Q: The target is flavodoxin from Butyrivibrio: MGENSIKALMVYYSFEGNVEFIASKVKSFLDLDLERLIPDVEPPRKGLGKFLAGGHSALFNKLPNLAALKHNISDYDQFIIASPVWAGTYTPAIGAFLRDNKIQGKRIYLIASSASGNAEKMLLKLEDALKGNNVVDTLSLQNPLKDPDSASTLIQNFCHRILN

The starting minibinder is: MFEGFEDLTPEQQRFAELFERLMERRGVDLDNPPALAYLEAILNAFSDEELAEAADEIERLLKQ

Predicted structure:
Amino acid sequence: MGENSIKALMVYYSFEGNVEFIASKVKSFLDLDLERLIPDVEPPRKGLGKFLAGGHSALFNKLPNLAALKHNISDYDQFIIASPVWAGTYTPAIGAFLRDNKIQGKRIYLIASSASGNAEKMLLKLEDALKGNNVVDTLSLQNPLKDPDSASTLIQNFCHRILN
Amino acid sequence: MFEGFEDLTPEQQRFAELFERLMERRGVDLDNPPALAYLEAILNAFSDEELAEAADEIERLLKQ
Repeated sequence: MGENSIKALMVYYSFEGNVEFIASKVKSFLDLDLERLIPDVEPPRKGLGKFLAGGHSALFNKLPNLAALKHNISDYDQFIIASPVWAGTYTPAIGAFLRDNKIQGKRIYLIASSASGNAEKMLLKLEDALKGNNVVDTLSLQNPLKDPDSASTLIQNFCHRILN
Repeated sequence: MFEGFEDLTPEQQRFAELFERLMERRGVDLDNPPALAYLEAILNAFSDEELAEAADEIERLLKQ
């Protein structure tokens, strides 16, 4: 427990490693718990064509099921929710988390990662999905793995705002 | 072809077209947020070579 300890849970999904990098950096600046969402279906890194040909595509009509969370949501009064931007919205795994977990009356921070740098629609959708909470601040990062020193600075400043 | 996906490489374009045909064959509405979100994720995460290989597999299936 360092002097940067807070009672918060960072819930995130990562596909290409960008949000995993963000979570690692947040953890380096804040002493909080991390919850990586593990959906039962996502594009595999190898064998993409075989995966698609194997009949899994019918499941794309609905949100995935998530592996059991390691943390009890009710133990936390603050959350960071982080997602890649896919097609102008948060990922199916984040959608599944929101479907399965009722969060109300909490302080919430949002982080978006995108290839384009355009996260505005996703953040508005996520804020709307979290109505009944206090969305305190948001951070939008473009391709953090491509310029990790710059991304680290932005993440550090964001974590500083969370502590103050 | 998906009008929301600009500046695609030829490999990305071919994959997206075959992905759409596969989804149609299986009754998946591509305007459904999970399906479209996955298409964008795939286009951004995989190289042109990987997409071409996947497209070949989809094309083979669609010919059956």

A: All structures and binding outcomes here are computed predictions, not measurements.

Q: Is the binder swap p.Glu50Trp favourable for binding?

A: No, it is predicted to be unfavourable. Glu50, in the binder's third helix, only grazes target Arg45, and with tryptophan there is no reliable pose. So faint a contact doesn't explain the loss. Glu50 stays.

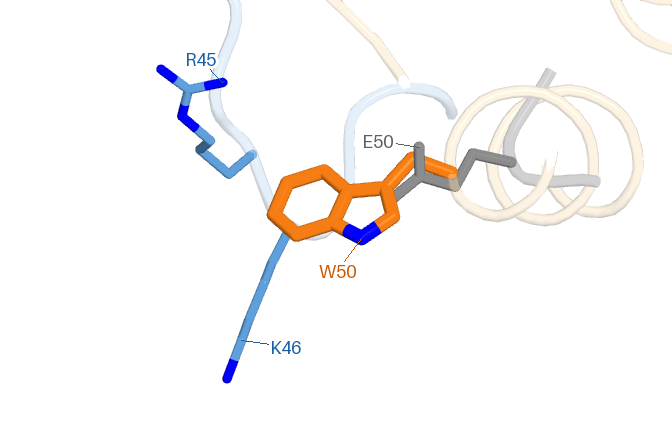
The p.Glu50Trp swap by target Arg45 and Lys46, with the old side chain gray, the new one orange and target residues blue. The close-ups each come from a single predicted structure, whose polar contacts are dashed; the text counts only contacts that most of the models share.

Q: Should I prioritize p.Arg26Asn?

A: There is no particular reason to, as predicted binding is about the same. Arg26, in the first helix, hydrogen-bonds to target Ser57 and the backbone of Leu52 and Ala53. The shorter asparagine keeps only the Ser57 bond, suggesting the backbone bonds are dispensable. Arg26 stays.

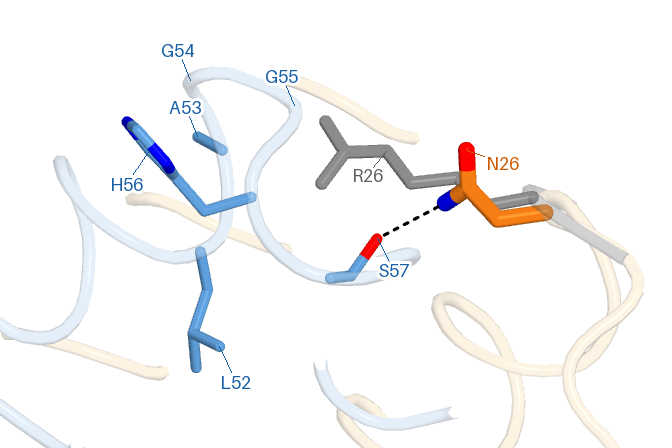
The p.Arg26Asn swap by target Leu52, Ala53 and Ser57.

Q: Does p.Ala35Arg bind less well than the working design?

A: Yes, far less well in the prediction, so it is dropped. Ala35, in the second helix, makes a backbone-to-backbone hydrogen bond with target Phe60. The variant has no dependable pose, perhaps because that close approach leaves no room for arginine.

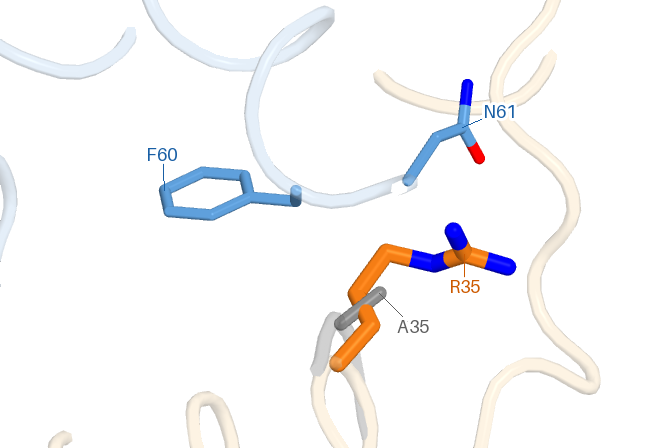
The p.Ala35Arg variant laid onto the earlier pose, by target Phe60 and Asn61.

Q: Is p.Tyr38Lys neutral?

A: No, it is predicted to be very detrimental. Tyr38, in the second helix, nestles against target Pro43, Phe60, Trp86 and Pro92. With lysine the binder cannot be placed confidently, probably because a flexible, charged chain replaces a ring in a nonpolar pocket. Tyr38 stays.

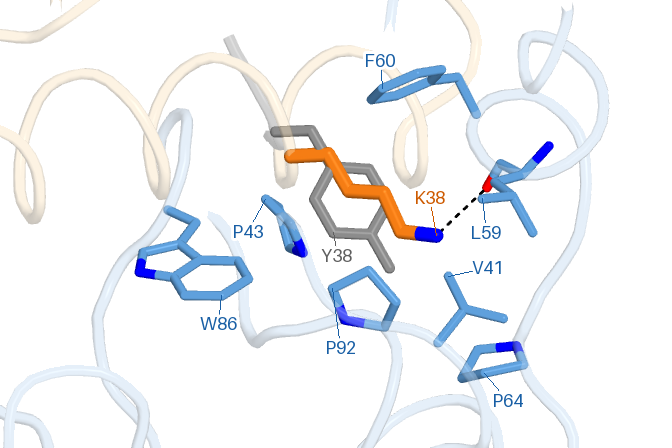
The p.Tyr38Lys swap by target Pro43, Phe60, Trp86 and Pro92.

Q: Does p.Arg26Gln/p.Tyr38Gln/p.Ala41Glu make a better binder?

A: No, a far worse one by prediction, with no trustworthy pose, and it is discarded. It replaces the hydrogen-bonding Arg26, removes the Tyr38 ring and puts a charge where Ala41 meets target Phe15 and Trp86. No single swap can be blamed.

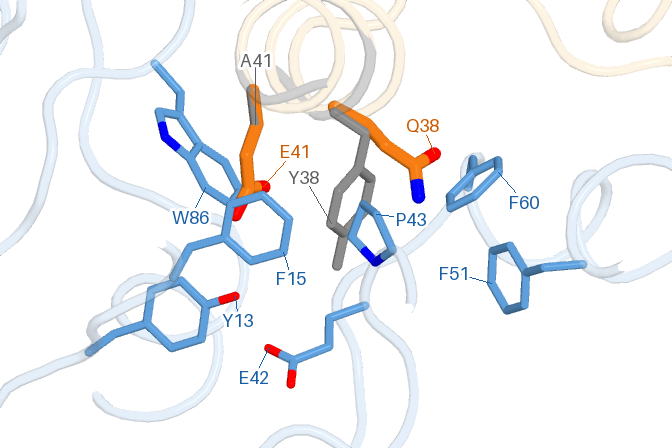
The p.Tyr38Gln/p.Ala41Glu swaps laid onto the earlier pose, by target Phe15, Phe60 and Trp86.

Q: Is p.Leu36Ala a favourable change?

A: It is computed to be neutral. Leu36, in the second helix, rests on target Ala87, which alanine hardly reaches. Some neighbouring contacts shift too, but the leucine's bulk seems to matter little. The swap isn't kept.

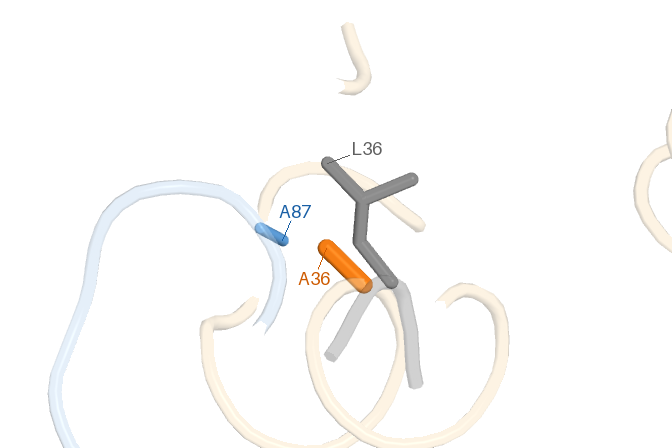
The p.Leu36Ala swap by target Ala87.

Q: Does p.Ala45Glu deserve priority?

A: Not particularly, since expected binding hardly moves. Either side chain at this second-helix position lies against target Phe15 and Glu16. Glutamate brings like charges together, possibly offset by a new contact between binder Phe46 and target Phe15. Ala45 stays.

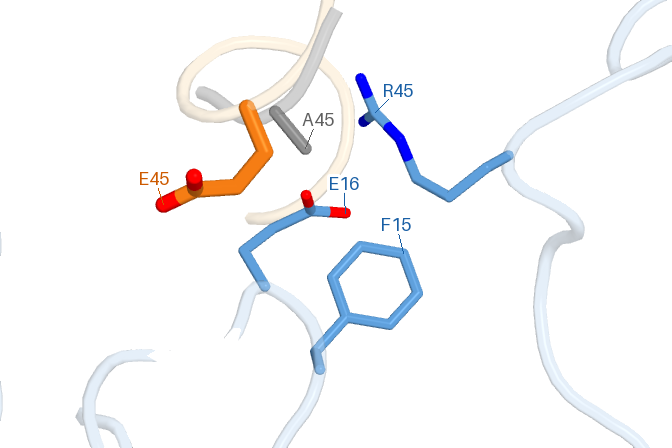
The p.Ala45Glu swap by target Phe15, Glu16 and Arg45.

Q: Does p.Leu61Glu weaken binding?

A: No, it is predicted to bind better, and it becomes the working design. Leucine and glutamate both touch target Ala53 from the third helix, so the contacts don't explain the gain.

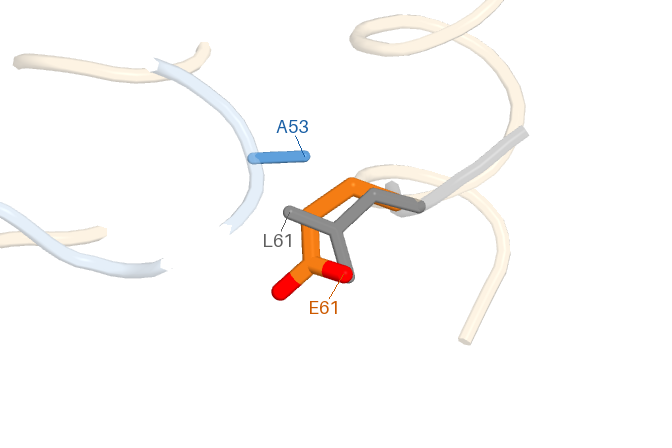
The p.Leu61Glu swap by target Ala53.

Q: Is p.Pro33Tyr neutral for binding?

A: Yes, in the prediction. Pro33, at the start of the second helix, has no stable target contact. Tyrosine lies against target Leu63, Thr89, Tyr90 and Pro92 and hydrogen-bonds to the backbone of Tyr90 and Thr91. The wider footprint brings no evident benefit, so Pro33 stays this round.

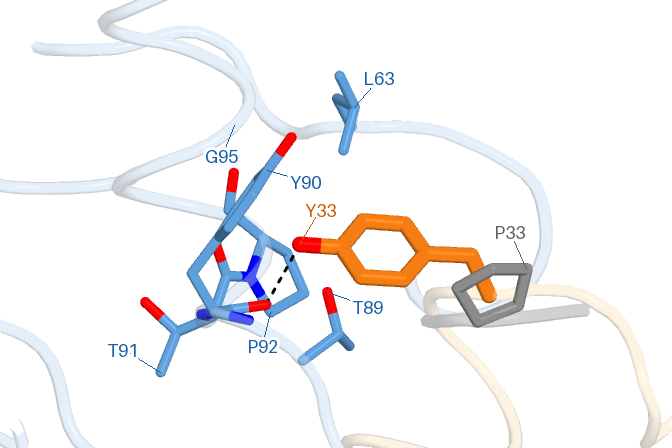
The p.Pro33Tyr swap by target Leu63, Thr89, Tyr90 and Pro92.

Q: Does p.Tyr38Asn improve the binder?

A: No, modelled binding is far worse, so Tyr38 stays. Its ring meets target Pro43, Leu59, Phe60, Trp86 and Pro92, whereas asparagine merely brushes Trp86. Binder Ala41 also loses target Phe15. A small polar side chain apparently cannot fill this pocket.

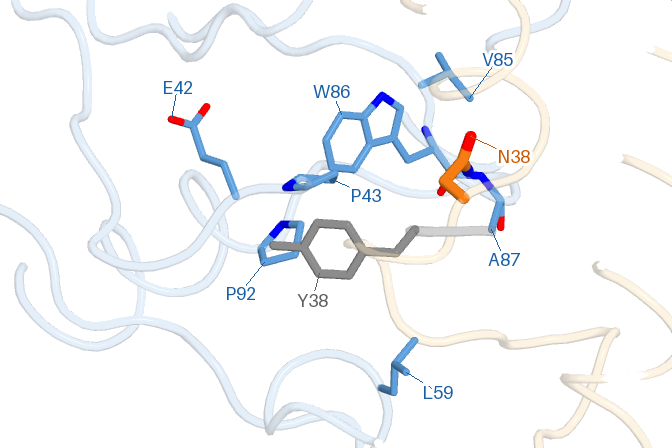
The p.Tyr38Asn swap by target Pro43, Leu59, Trp86 and Pro92.

Q: Is p.Phe15Tyr/p.Phe19Gln/p.Leu36Phe favourable?

A: No, it is predicted to be highly unfavourable and is dropped. The binder's first-helix Phe15 and Phe19 together cover target Leu48, Leu52 and Phe60. Their replacements give up Leu48 and hydrogen-bond to the Leu52 backbone, while binder Arg26 loses its backbone bonds and Phe36 scarcely reaches target Ala87. Added polarity on a greasy patch may be the cost, though no swap is isolated.

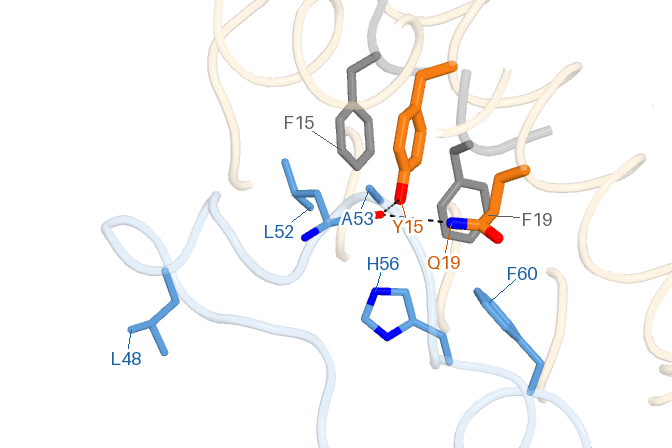
The p.Phe15Tyr/p.Phe19Gln swaps by target Leu48, Leu52 and Phe60.

Q: Should I prioritize making p.Ile42Phe?

A: Yes, predicted binding rises, and it joins the working design. Ile42, in the second helix, contacts target Pro43 and Leu48. Phenylalanine keeps both and reaches target Phe60, so the larger ring plausibly fills this hydrophobic space better.

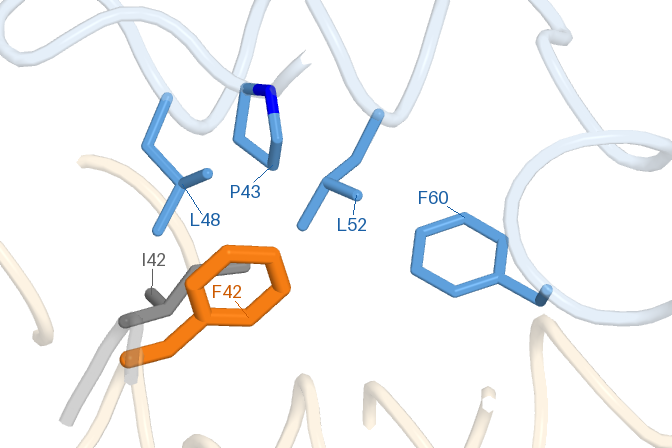
The p.Ile42Phe swap by target Pro43, Leu48 and Phe60.

Q: Does p.Ala41Tyr bind less well than that design?

A: Yes, far less well as modelled, so Ala41 stays. This second-helix alanine sits against target Trp86. Tyrosine meets target Phe15 and Pro43 instead, and binder Ala45 loses target Phe15 and Glu16. The ring probably crowds a snug spot.

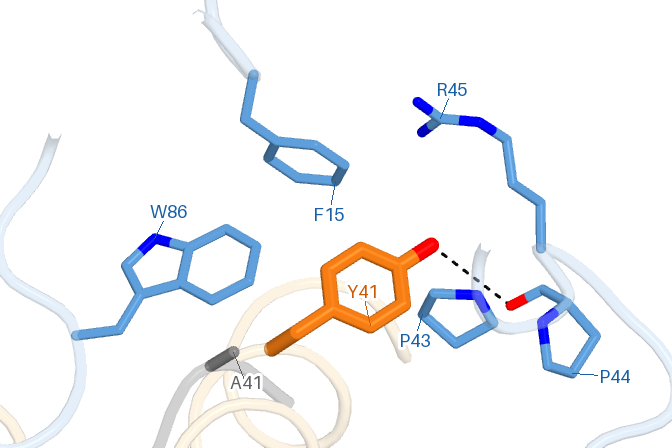
The p.Ala41Tyr swap by target Phe15, Pro43 and Trp86.

Q: Is the reversal p.Glu61Leu neutral?

A: Yes, it is predicted to be, and Glu61 stays. Glutamate rests on target Ala53, while leucine now only skims it. The earlier advantage of glutamate may therefore depend on the surrounding design, or be less firm than it looked.

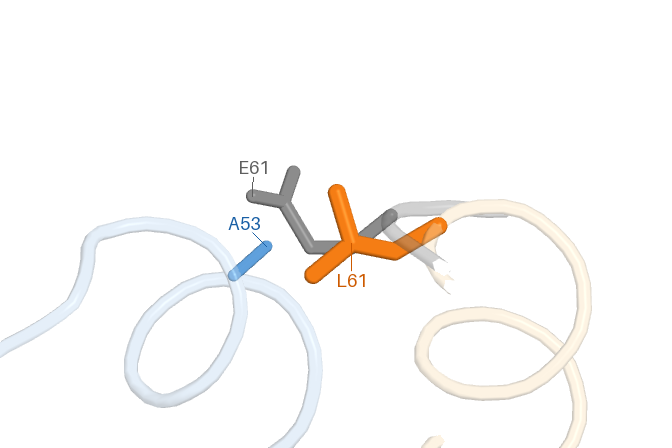
The p.Glu61Leu swap by target Ala53.

Q: Does p.Glu40Tyr/p.Ala45Leu/p.Glu50Met make a better binder?

A: No, a much worse one by prediction, and it is set aside. Binder position 40 keeps target Trp86 but trades a hydrogen bond to the Ala87 backbone for packing. Leu45 loses the backbone bond to target Arg45, and Met50 makes no lasting contact. The lost bonds may contribute, but the effects can't be separated.

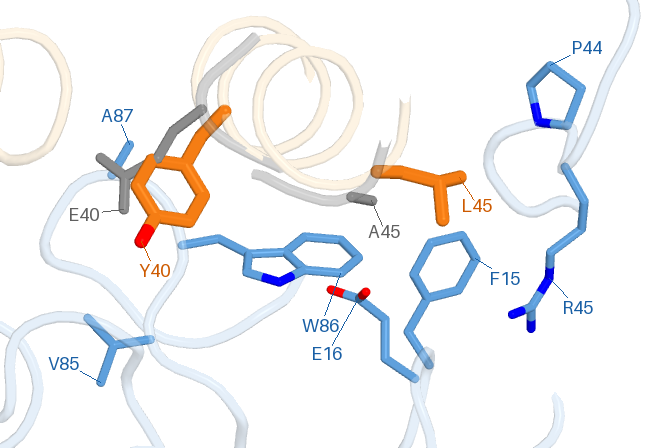
The p.Glu40Tyr/p.Ala45Leu swaps by target Phe15, Arg45, Trp86 and Ala87.

Q: Is p.Glu17Arg/p.Pro33Tyr/p.Glu40Phe favourable?

A: Yes, predicted binding improves, and all three enter the working design. Position 17, in the first helix, has no consistent target contact either way. Tyr33 again engages target Leu63 and the Thr89 to Pro92 stretch, and Phe40 lies on target Trp86 and Ala87, giving up glutamate's hydrogen bond. Tyr33 alone was neutral earlier, so the gain may need the other swaps or the newer background.

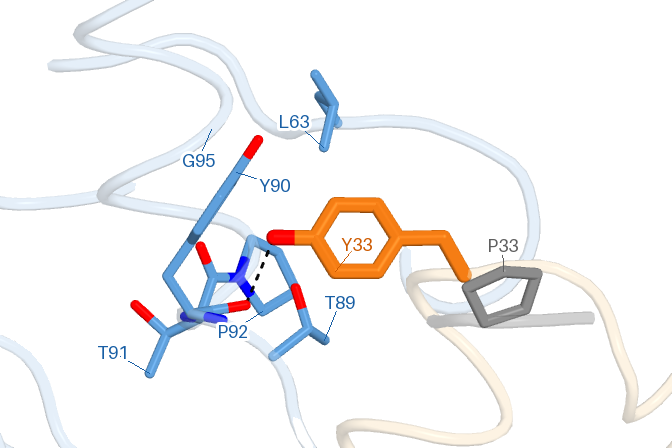
The p.Pro33Tyr swap by target Leu63, Tyr90, Thr91 and Pro92.

Q: Should p.Asn44Gln be a priority?

A: Not especially, as computed binding is essentially unchanged. Asn44, in the second helix, lightly touches target Glu16, Val85 and Ala115. The longer glutamine hydrogen-bonds to Glu16, which may merely replace bonds to water. Asn44 stays.

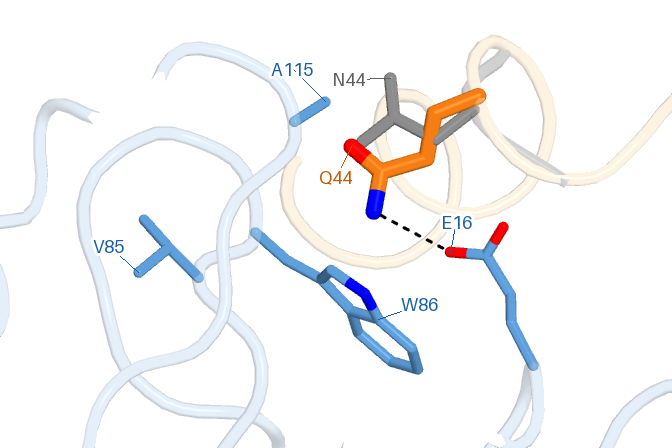
The p.Asn44Gln swap by target Glu16, Val85 and Ala115.

Q: Does p.Met23Ile/p.Arg26Tyr/p.Phe42Leu bind less well?

A: Yes, predicted binding falls sharply, and it is rejected. Binder positions 23 and 42 both lose target Phe60, as does binder Val28. Tyr26 leans on target Ala58 in place of arginine's backbone bonds. Uncovering Phe60 is a plausible cause, though the swaps come together.

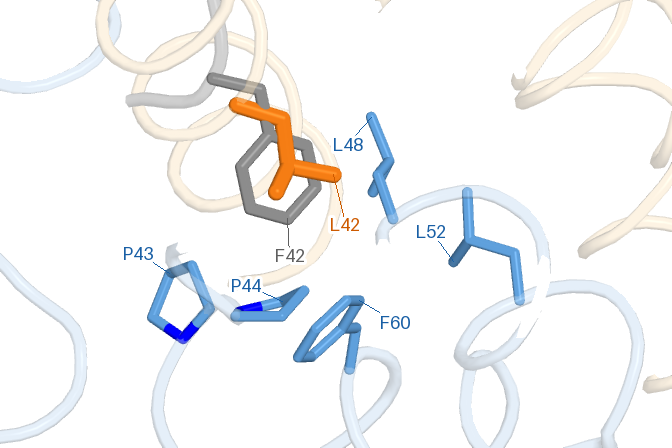
The p.Phe42Leu swap by target Pro43, Pro44, Leu48 and Phe60.

Q: Is p.Glu57Ile a neutral change?

A: Yes, as modelled. Both side chains touch target Gly49 from the third helix, so the charge seems unimportant there. Glu57 stays.

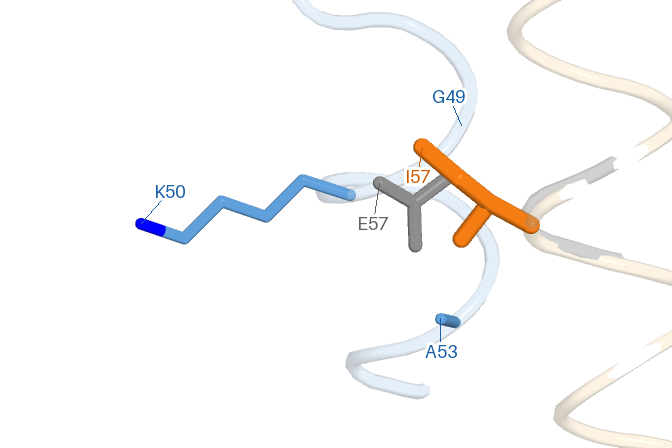
The p.Glu57Ile swap by target Gly49, Lys50 and Ala53.

Q: Which design is best overall?

A: The one carrying p.Glu17Arg/p.Pro33Tyr/p.Glu40Phe/p.Ile42Phe/p.Leu61Glu. It has a confidently modelled interface and is predicted to bind far better than the start.

Its sequence is: MFEGFEDLTPEQQRFARLFERLMERRGVDLDNYPALAYLFAFLNAFSDEELAEAADEIERELKQ

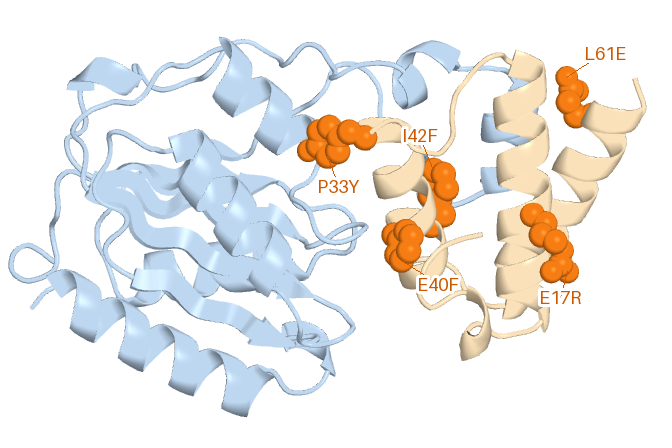
The whole final complex, with the target pale blue, the binder pale orange and side chains that differ from the start as orange spheres.

Q: What does this target want from a binder?

A: The predictions favour aromatic and nonpolar cover over target Pro43, Leu48, Leu52, Phe60, Trp86 and Pro92. On the binder, the clearest cases are tyrosine at 38 and phenylalanine at 42, with small alanines at 35 and 41. Binder Phe15, Phe19, Met23, Tyr33 and Phe40 fit the picture, though their support comes from combined swaps. Glutamate at 61 is a less certain preference, and positions 26, 36, 44, 45 and 57 each tolerate the single swap tried.

The predictions disfavour lysine or a small polar residue at 38, bulk at 35 or 41, tryptophan at 50, and combinations that thin the cover on target Leu48, Leu52 or Phe60. Extra contacts or hydrogen bonds alone don't assure better predicted binding.